Nanobody edits against a charged multivesicular body protein

The starting design is a nanobody that sits against a helical surface of its target, a charged multivesicular body protein from Pentapetalae. All structures and outcomes here are computed predictions, and no binding was measured.

Target sequence: MNLFNKKPDPKEALRDSKRGMQNATRGLEKEIGALQQEEKKLVAEIKRTAKTGNEAATKILARQLIRLRQQIANLQGSRAQMRHAQSSVAVGLKGANKAMETMNKWRLKSK

Starting design: DVQLQASGGGSVQAGGSLRLSCVASQNILGIHFVGWYRQVPGSQRERVALIVVGLTFYAGSVEGRFTISRDNAKNSIYLQMNNLKPEDSAVYYCRAADGGDYWGQGTQVTVSS

Here is the predicted structure of the unmutated complex.
């Protein structure tokens, strides 16, 4: 028997989804920051090897930097997608709030 | 295979300027080690300027006077040479070195006193 089986509150479900997306976004931002620190170290190493004329090492490090930059770009793309999803959830949450306010006004006005 | 065509050399008086161009036969967007070298007959080829993953490097003798650049849309590498001196006289070679090692045919720069 499901007389007391209530459908999930759409506003609460949206809030849970927003919270999860915010947590995932913070994790992506932390990882991007860590990789950007590694990028700075790699650039410094390339400068060192290029100035000393070690072209073989410089070429190897340059390829590593390219791969690292692609990884950062991929994570930045994922972050942009997550931020877009967060915006869509926020719009849905505002719509649910308006619907509830409208229903409350009608309920209060009905005498 | 990438073929490189160097041009823009010539004769100029000391204090003058020249702009060297190096055009690649194929897209060089994926080539991250490019540069200009020069050679006087009887001497070893010397590094003049490099671009490595967007970082530029110059020989001490040309720093402040020469500027290396690239235009990936035109598949080209450039060397702007200002305040030229007689000791800058040489054959200048462009290079693209990533996966392969490709050299231009050279362009002569002659700087008169």

Numbering runs sequentially along each chain, without an antibody scheme. The binder's CDR2 loop lays Val52, Val53, Leu55 and Phe57 across target Val43, Lys47, Ala50, Thr58, Ala62, Leu65 and Ile66, with CDR1 residues His32 and Phe33 packing alongside. Framework Tyr37 and Arg47 supply hydrogen bonds, while CDR3 Arg95 and Asp98 form salt bridges to target Glu55 and Arg63, respectively.

Each step edits the template, meaning the best design so far, and edits carry forward only if predicted binding improves. Edited residues are always the binder's, and those they touch are the target's.

1. What follows from changing phenylalanine 57 to isoleucine and alanine 97 to serine? Phe57 rests on target Lys47 and Ala50, and Ala97 grazes Lys59. Predicted binding is improved, and this becomes the template. Ile57 adds target Lys51 to its contacts, binder Arg47 gains a hydrogen bond to that lysine's backbone, and Ser97 hydrogen-bonds to Lys59. Snugger packing, the new hydroxyl or both may be responsible.

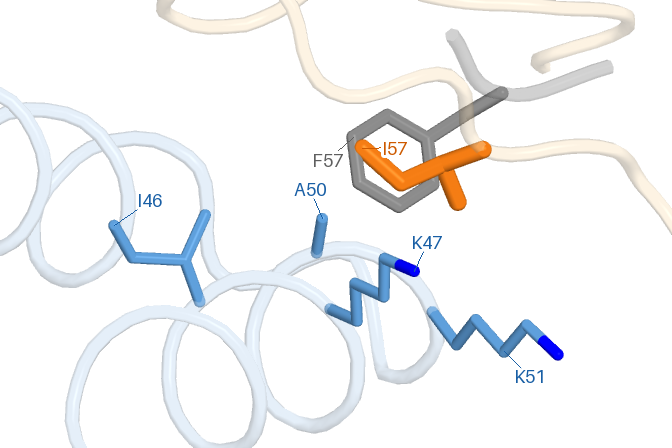
Phenylalanine 57 to isoleucine, with the old side chain gray, the new one orange, and target Lys47, Ala50 and Lys51 blue. Each close-up shows one of several predicted models, with close polar atoms joined by dashes; a bond that most other predictions lack is treated as absent in the text.

2. What about phenylalanine 33 to arginine, valine 53 to tyrosine, leucine 55 to phenylalanine and serine 97 to phenylalanine? Phe33 and Ser97 meet target Lys59, Val53 covers Ala62, Leu65 and Ile66, and Leu55 covers Val43, Ile46 and Lys47. Predicted binding is greatly reduced, with no reliable placement. The rings may crowd the helices, and Arg33 may repel Lys59.

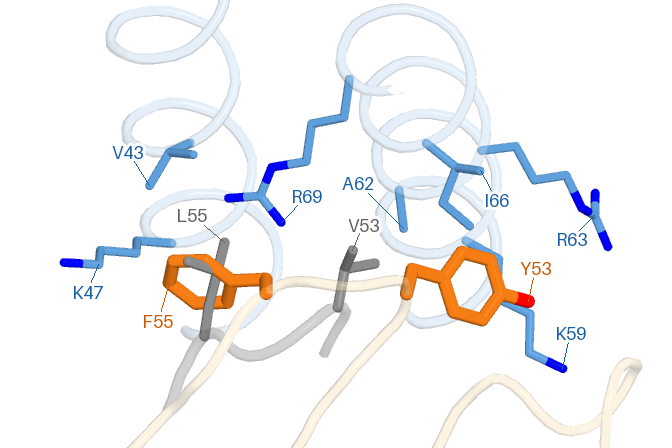
Valine 53 to tyrosine and leucine 55 to phenylalanine, near target Val43, Lys47, Ala62 and Ile66.

3. How do isoleucine 57 to lysine and tyrosine 58 to leucine fare? Ile57 lies against target Lys47, Ala50 and Lys51, and Tyr58 brushes Lys51. The pair sharply reduces predicted binding and leaves the pose uncertain. A positive charge between target lysines is a plausible cause.

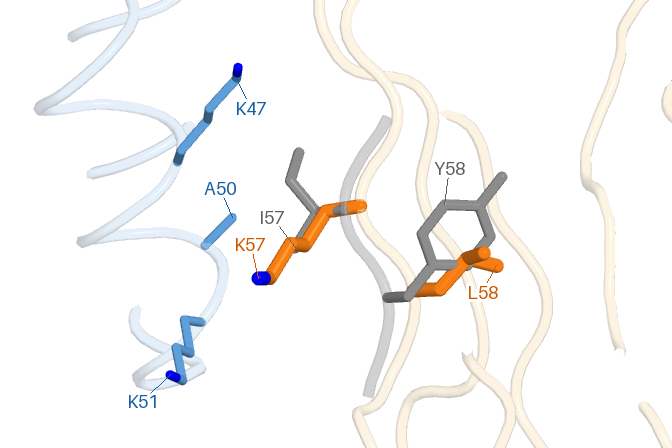
Isoleucine 57 to lysine and tyrosine 58 to leucine, beside target Lys47, Ala50 and Lys51.

4. What comes of leucine 55 to isoleucine and isoleucine 57 to glycine? The old residues together cover the target helix from Val43 to Lys51. Predicted binding is much reduced. Ile55 keeps leucine's partners, but Gly57 makes no lasting contact, so lost packing and a looser backbone at 57 are the likelier explanation.

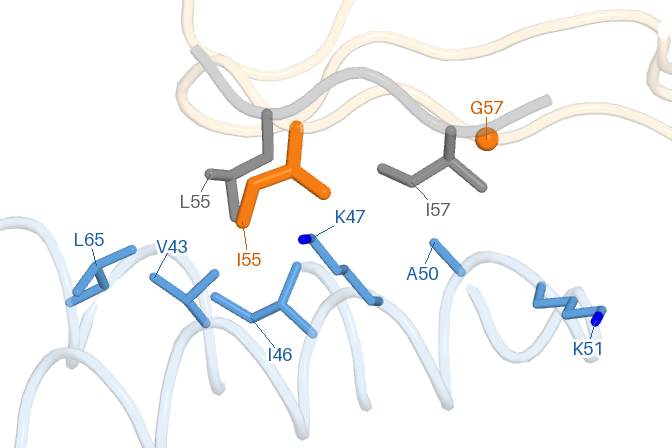
Leucine 55 to isoleucine and isoleucine 57 to glycine, with target Val43, Lys47 and Lys51.

5. What happens with phenylalanine 33 to isoleucine, leucine 50 to phenylalanine, leucine 55 to phenylalanine and serine 97 to leucine? Phe33 lies on target Glu55 and Lys59, Leu50 skims Ala50, Leu55 sits by Val43, and Ser97 bonds to Lys59. Predicted binding is strongly reduced, and no convincing complex emerges. Added CDR2 bulk and the missing hydroxyl could both contribute.

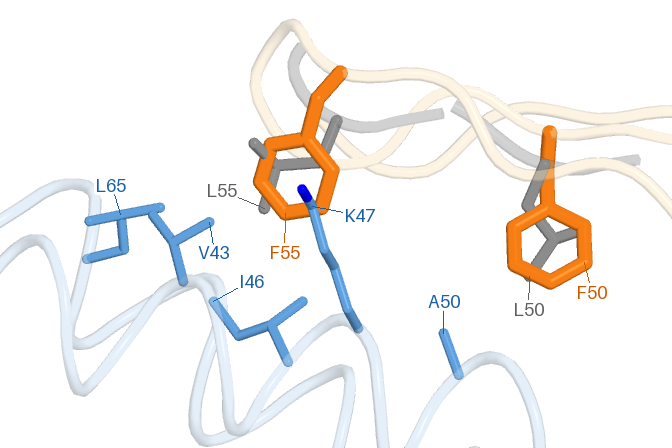
Leucines 50 and 55 to phenylalanine, near target Val43, Ile46 and Ala50.

6. How does the template respond to leucine 50 to tyrosine, leucine 55 to valine, isoleucine 57 to alanine and serine 97 to alanine? The old CDR2 residues line the target's Val43 to Lys51 stretch, and Ser97 bonds to Lys59. A large reduction in predicted binding follows, without a dependable pose. The alanines may give up useful contacts, though no edit is isolated.

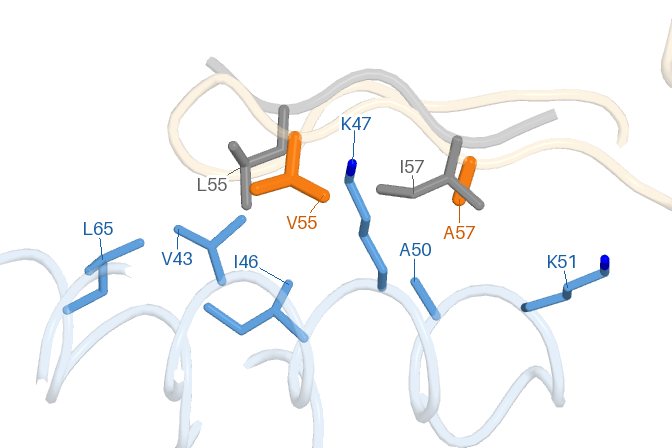
Leucine 55 to valine and isoleucine 57 to alanine, beside target Val43, Lys47 and Lys51.

7. What do histidine 32 to glutamate and isoleucine 57 to leucine do? His32 touches target Ile66, and Ile57 meets Lys47, Ala50 and Lys51. They greatly reduce predicted binding, leaving the contacts unresolved. Glutamate may suit nonpolar Ile66 poorly, or leucine's different branching may spoil the fit.

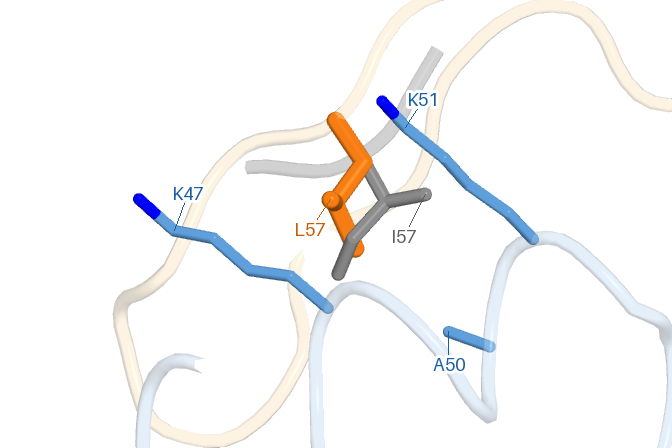
Isoleucine 57 to leucine, with target Lys47, Ala50 and Lys51.

8. What results from valine 52 to aspartate, valine 53 to phenylalanine, isoleucine 57 to phenylalanine and tyrosine 58 to phenylalanine? Val52 nestles against target Ile46 and Thr58, Val53 against Ala62, Leu65 and Ile66, and the others reach Lys51. Predicted binding is severely reduced, and the placement is doubtful. Burying a carboxylate at 52 is probably costly, and Phe53 may be too large.

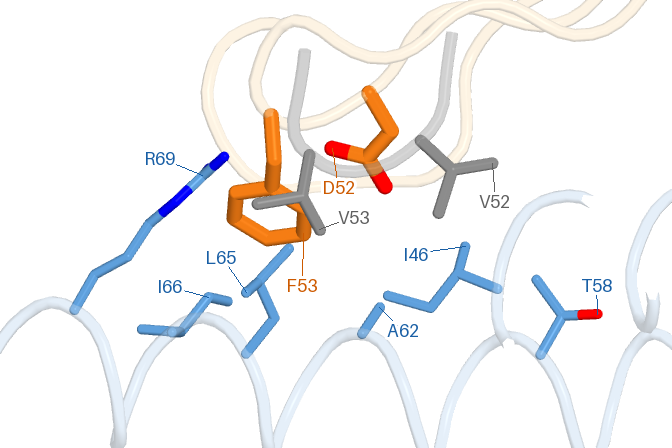
Valine 53 to phenylalanine and valine 52 to aspartate, laid onto the template's pose near target Ile46, Thr58 and Ala62.

9. What about histidine 32 to tyrosine and valine 53 to arginine? Both old residues touch target Ile66, and the Val53 backbone hydrogen-bonds to Arg69. Predicted binding is far lower, with no trustworthy pose. Arg53 would bring a long, positive side chain to a nonpolar patch beside Arg69, a likely mismatch.

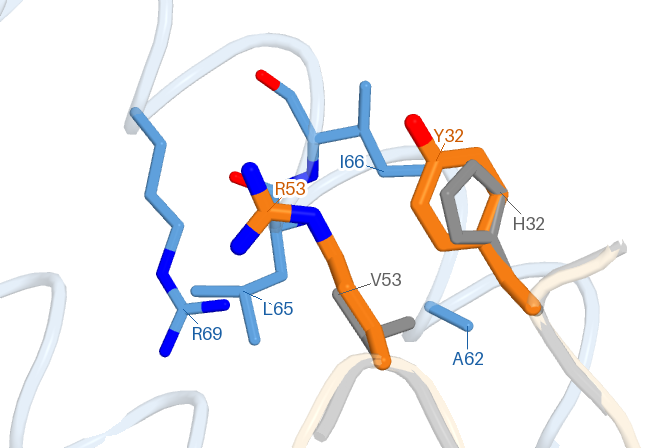
Valine 53 to arginine and histidine 32 to tyrosine, overlaid on the template's pose by target Ile66 and Arg69.

10. How do phenylalanine 33 to histidine, leucine 55 to tyrosine, isoleucine 57 to tyrosine and arginine 95 to tyrosine fare? Phe33 and Arg95 engage target Glu55, while Leu55 and Ile57 flank Lys47. The set heavily reduces predicted binding, and no clear arrangement emerges. Losing the salt bridge and crowding CDR2 with rings may both matter.

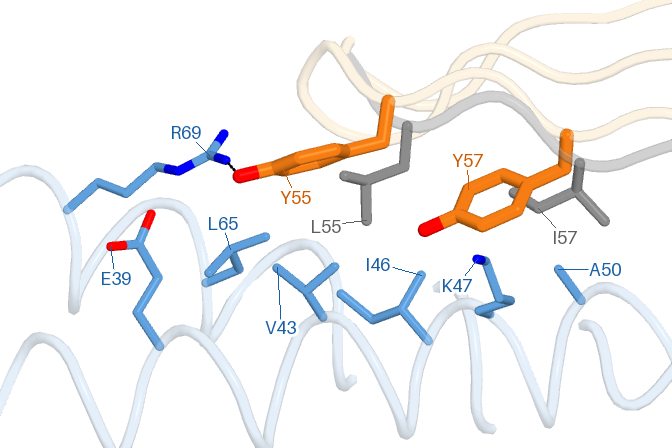
Leucine 55 and isoleucine 57 to tyrosine, near target Val43, Lys47 and Ala50.

11. What comes of leucine 55 to valine and glycine 99 to threonine? Leu55 rests on target Val43, Ile46 and Lys47, while Gly99 has no regular partner. Predicted binding is improved, and both edits join the template. Val55 keeps the same partners and Thr99 gains none, so the contacts do not explain the gain. Valine may fit more neatly, or threonine may stiffen CDR3.

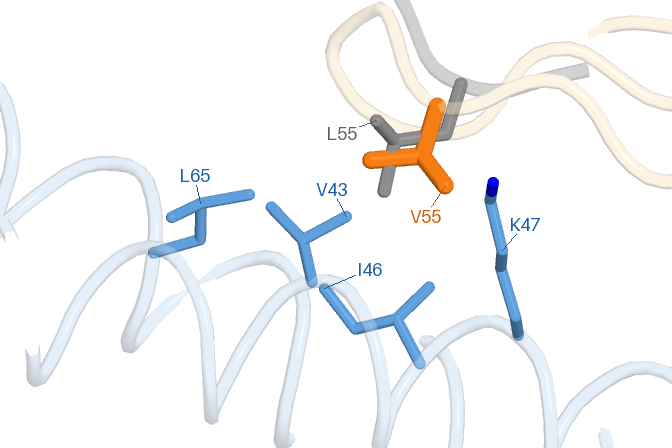
Leucine 55 to valine, beside target Val43, Ile46 and Lys47.

12. What happens with valine 52 to alanine, valine 55 to phenylalanine, threonine 56 to serine and arginine 95 to threonine? Both valines touch target Ile46, Thr56 grazes Lys47, and Arg95 pairs with Glu55. Predicted binding is greatly reduced, with the binder's position unsettled. Thinner packing at 52, bulk at 55 and the missing salt bridge are all candidates.

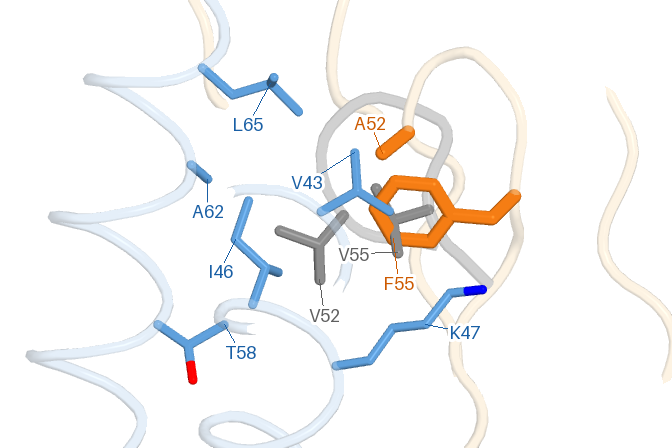
Valine 55 to phenylalanine and valine 52 to alanine, with target Val43, Ile46 and Thr58.

13. What follows from leucine 50 to tryptophan, valine 55 to alanine, threonine 56 to alanine and serine 97 to threonine? Leu50 and Thr56 brush target Ala50 and Lys47, Val55 covers Val43, Ile46 and Lys47, and Ser97 bonds to Lys59. Predicted binding is sharply reduced. Trp50 meets Ala50, Glu55 and Thr58, Thr97 keeps the bond, and binder Asp98 pairs with Arg63. However, Ala55 hardly reaches the helix, and binder Tyr37 and Arg47 lose their bonds to Glu55 and Lys51. These losses seem to outweigh the gains.

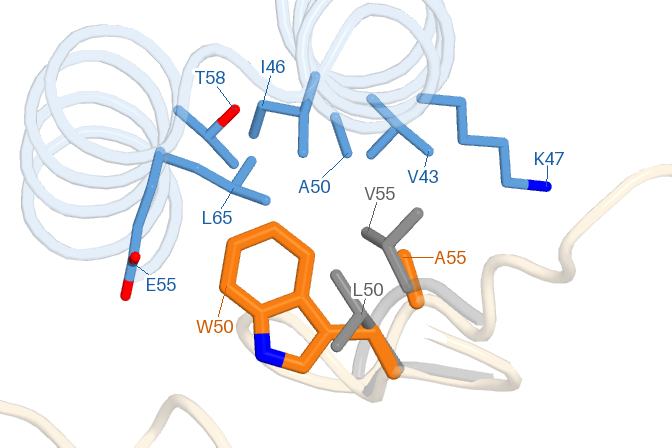
Valine 55 to alanine and leucine 50 to tryptophan, near target Val43, Ala50 and Glu55.

14. What do arginine 95 to asparagine and serine 97 to aspartate do? Arg95 pairs with target Glu55 but lies near positive Lys59, the partner of Ser97. Predicted binding is much reduced, and no pose is credible. Although aspartate could attract Lys59, the edits remove the salt bridge and may set negative charge against Glu55.

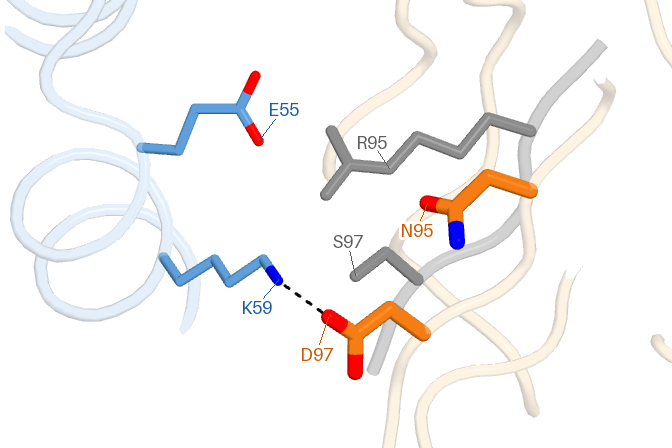
Serine 97 to aspartate and arginine 95 to asparagine, beside target Glu55 and Lys59.

15. How about valine 52 to lysine and tyrosine 58 to arginine? Val52 sits against target Ile46 and Thr58, and Tyr58 skims Lys51. The result is a large reduction in predicted binding and an uncertain complex. Lys52 probably buries a charge, while Arg58 may repel Lys51.

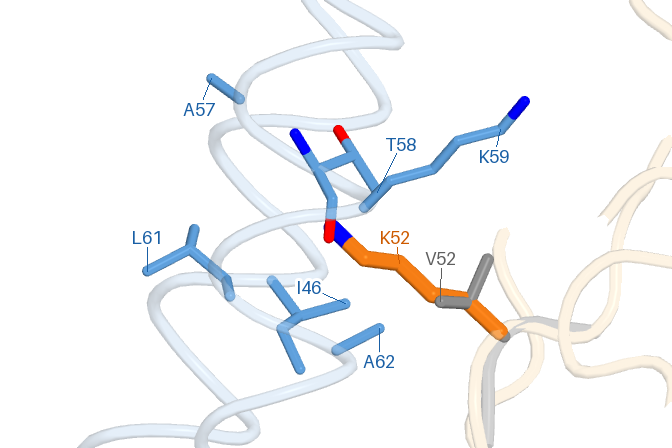
Valine 52 to lysine, placed on the template's pose among target Ile46, Thr58 and Ala62.

16. What results from valine 34 to leucine, valine 53 to alanine, aspartate 98 to asparagine and glycine 100 to leucine? Val53 covers target Ala62, Leu65 and Ile66, Asp98 grazes Lys59, and the others lack stable contacts. Together they improve predicted binding and enter the template. Ala53 releases Leu65 but keeps Ala62, Ile66 and the backbone bond to Arg69. Asn98 makes a backbone hydrogen bond to Lys59, while binder Tyr37 loses its bond to Glu55. The new bond or an easier fit at 53 may help, as might the leucines, indirectly.

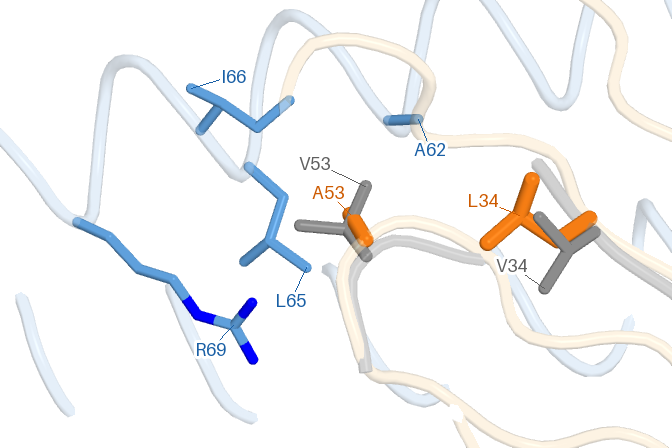
Valine 53 to alanine and valine 34 to leucine, with target Ala62, Leu65, Ile66 and Arg69.

17. How do valine 52 to glutamate, threonine 56 to arginine, isoleucine 57 to leucine and asparagine 98 to lysine fare? Val52 touches target Ile46 and Thr58, Thr56 and Ile57 adjoin Lys47, and Asn98 bonds to Lys59. Predicted binding is strongly reduced, with no reliable placement. A buried charge at 52 and positive charges near target lysines are plausible causes.

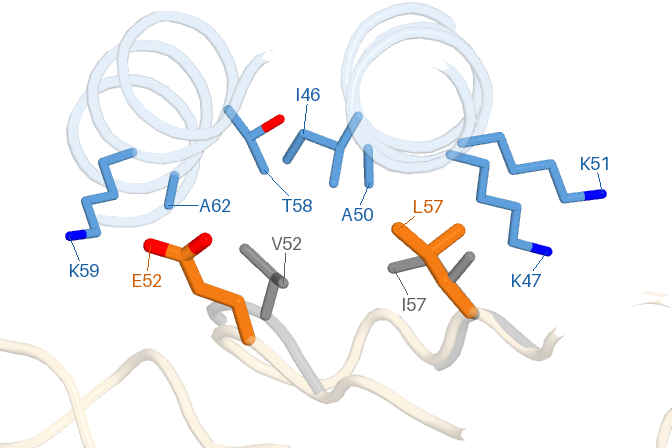
Isoleucine 57 to leucine and valine 52 to glutamate, laid onto the template's pose by target Ile46, Lys47 and Thr58.

18. What comes of histidine 32 to valine, alanine 53 to aspartate, serine 97 to tyrosine and asparagine 98 to aspartate? His32 and Ala53 share target Ile66, and Ser97 and Asn98 bond to Lys59. Predicted binding is greatly reduced, leaving the pose in doubt. Aspartate probably suits the nonpolar patch at 53 poorly, and tyrosine may be too long to replace serine's bond.

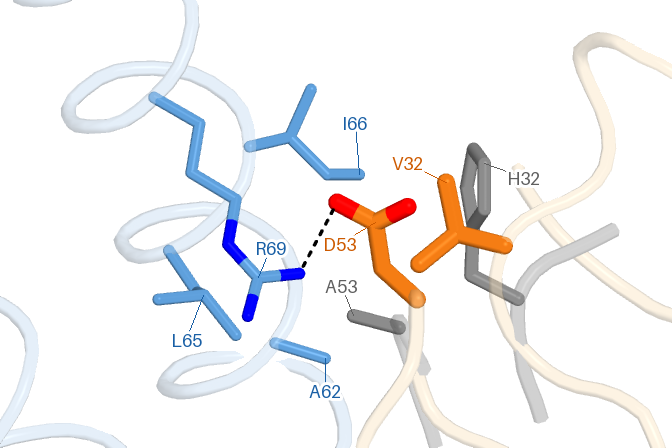
Alanine 53 to aspartate and histidine 32 to valine, near target Ala62, Ile66 and Arg69.

19. What happens with leucine 50 to phenylalanine, alanine 53 to valine, glycine 54 to arginine and tyrosine 58 to arginine? Ala53 rests on target Ala62 and Ile66, while Leu50, Gly54 and Tyr58 brush Ala50, Arg69 and Lys51, respectively. Predicted binding is heavily reduced. Val53 regains Leu65 and binder Tyr37 regains Glu55, but Phe50 and Arg58 make no lasting contact, and binder Arg47 stops packing against Lys51. Arg54 lands near target Arg69, suggesting repulsion.

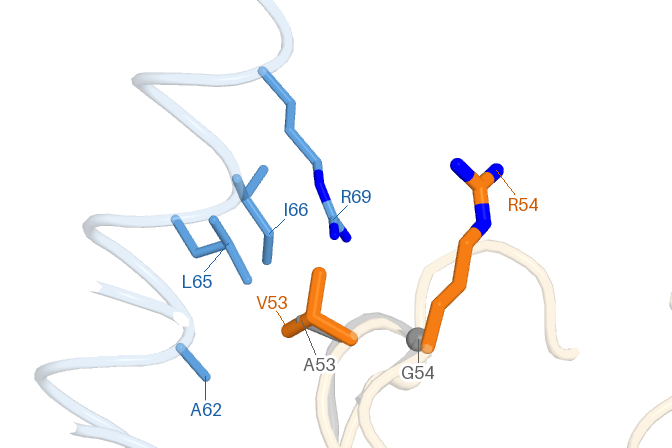
Alanine 53 to valine and glycine 54 to arginine, beside target Ala62, Leu65 and Arg69.

The best design carries the edits of steps 1, 11 and 16. Its interface is confidently modelled, and its predicted binding is greatly improved over the start.

Final design: DVQLQASGGGSVQAGGSLRLSCVASQNILGIHFLGWYRQVPGSQRERVALIVAGVTIYAGSVEGRFTISRDNAKNSIYLQMNNLKPEDSAVYYCRASNTLDYWGQGTQVTVSS

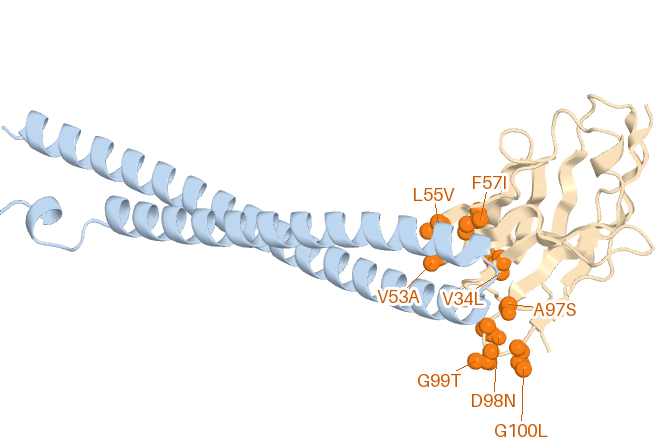
The whole final complex, with the target pale blue, the binder pale orange, and side chains that differ from the start as orange spheres.

Against this target, the predictions favor a compact, nonpolar CDR2 face: Val52 on target Ile46 and Thr58, Ala53 on Ala62 and Ile66 with its backbone bonded to Arg69, Val55 on Val43, Ile46 and Lys47, and Ile57 on Lys47, Ala50 and Lys51. Around it they favor rings at binder positions 32 and 33, Arg47 bonded to the target backbone, Arg95 paired with target Glu55, and small, neutral, polar residues at 97 and 98 beside target Lys59.

They disfavor designs with charges at binder positions 52, 53, 54 or 57, aromatic bulk at 50, 53 or 55, very small side chains at 55 or 57, or no arginine at 95. Because every step combines edits, each single-position preference remains an inference.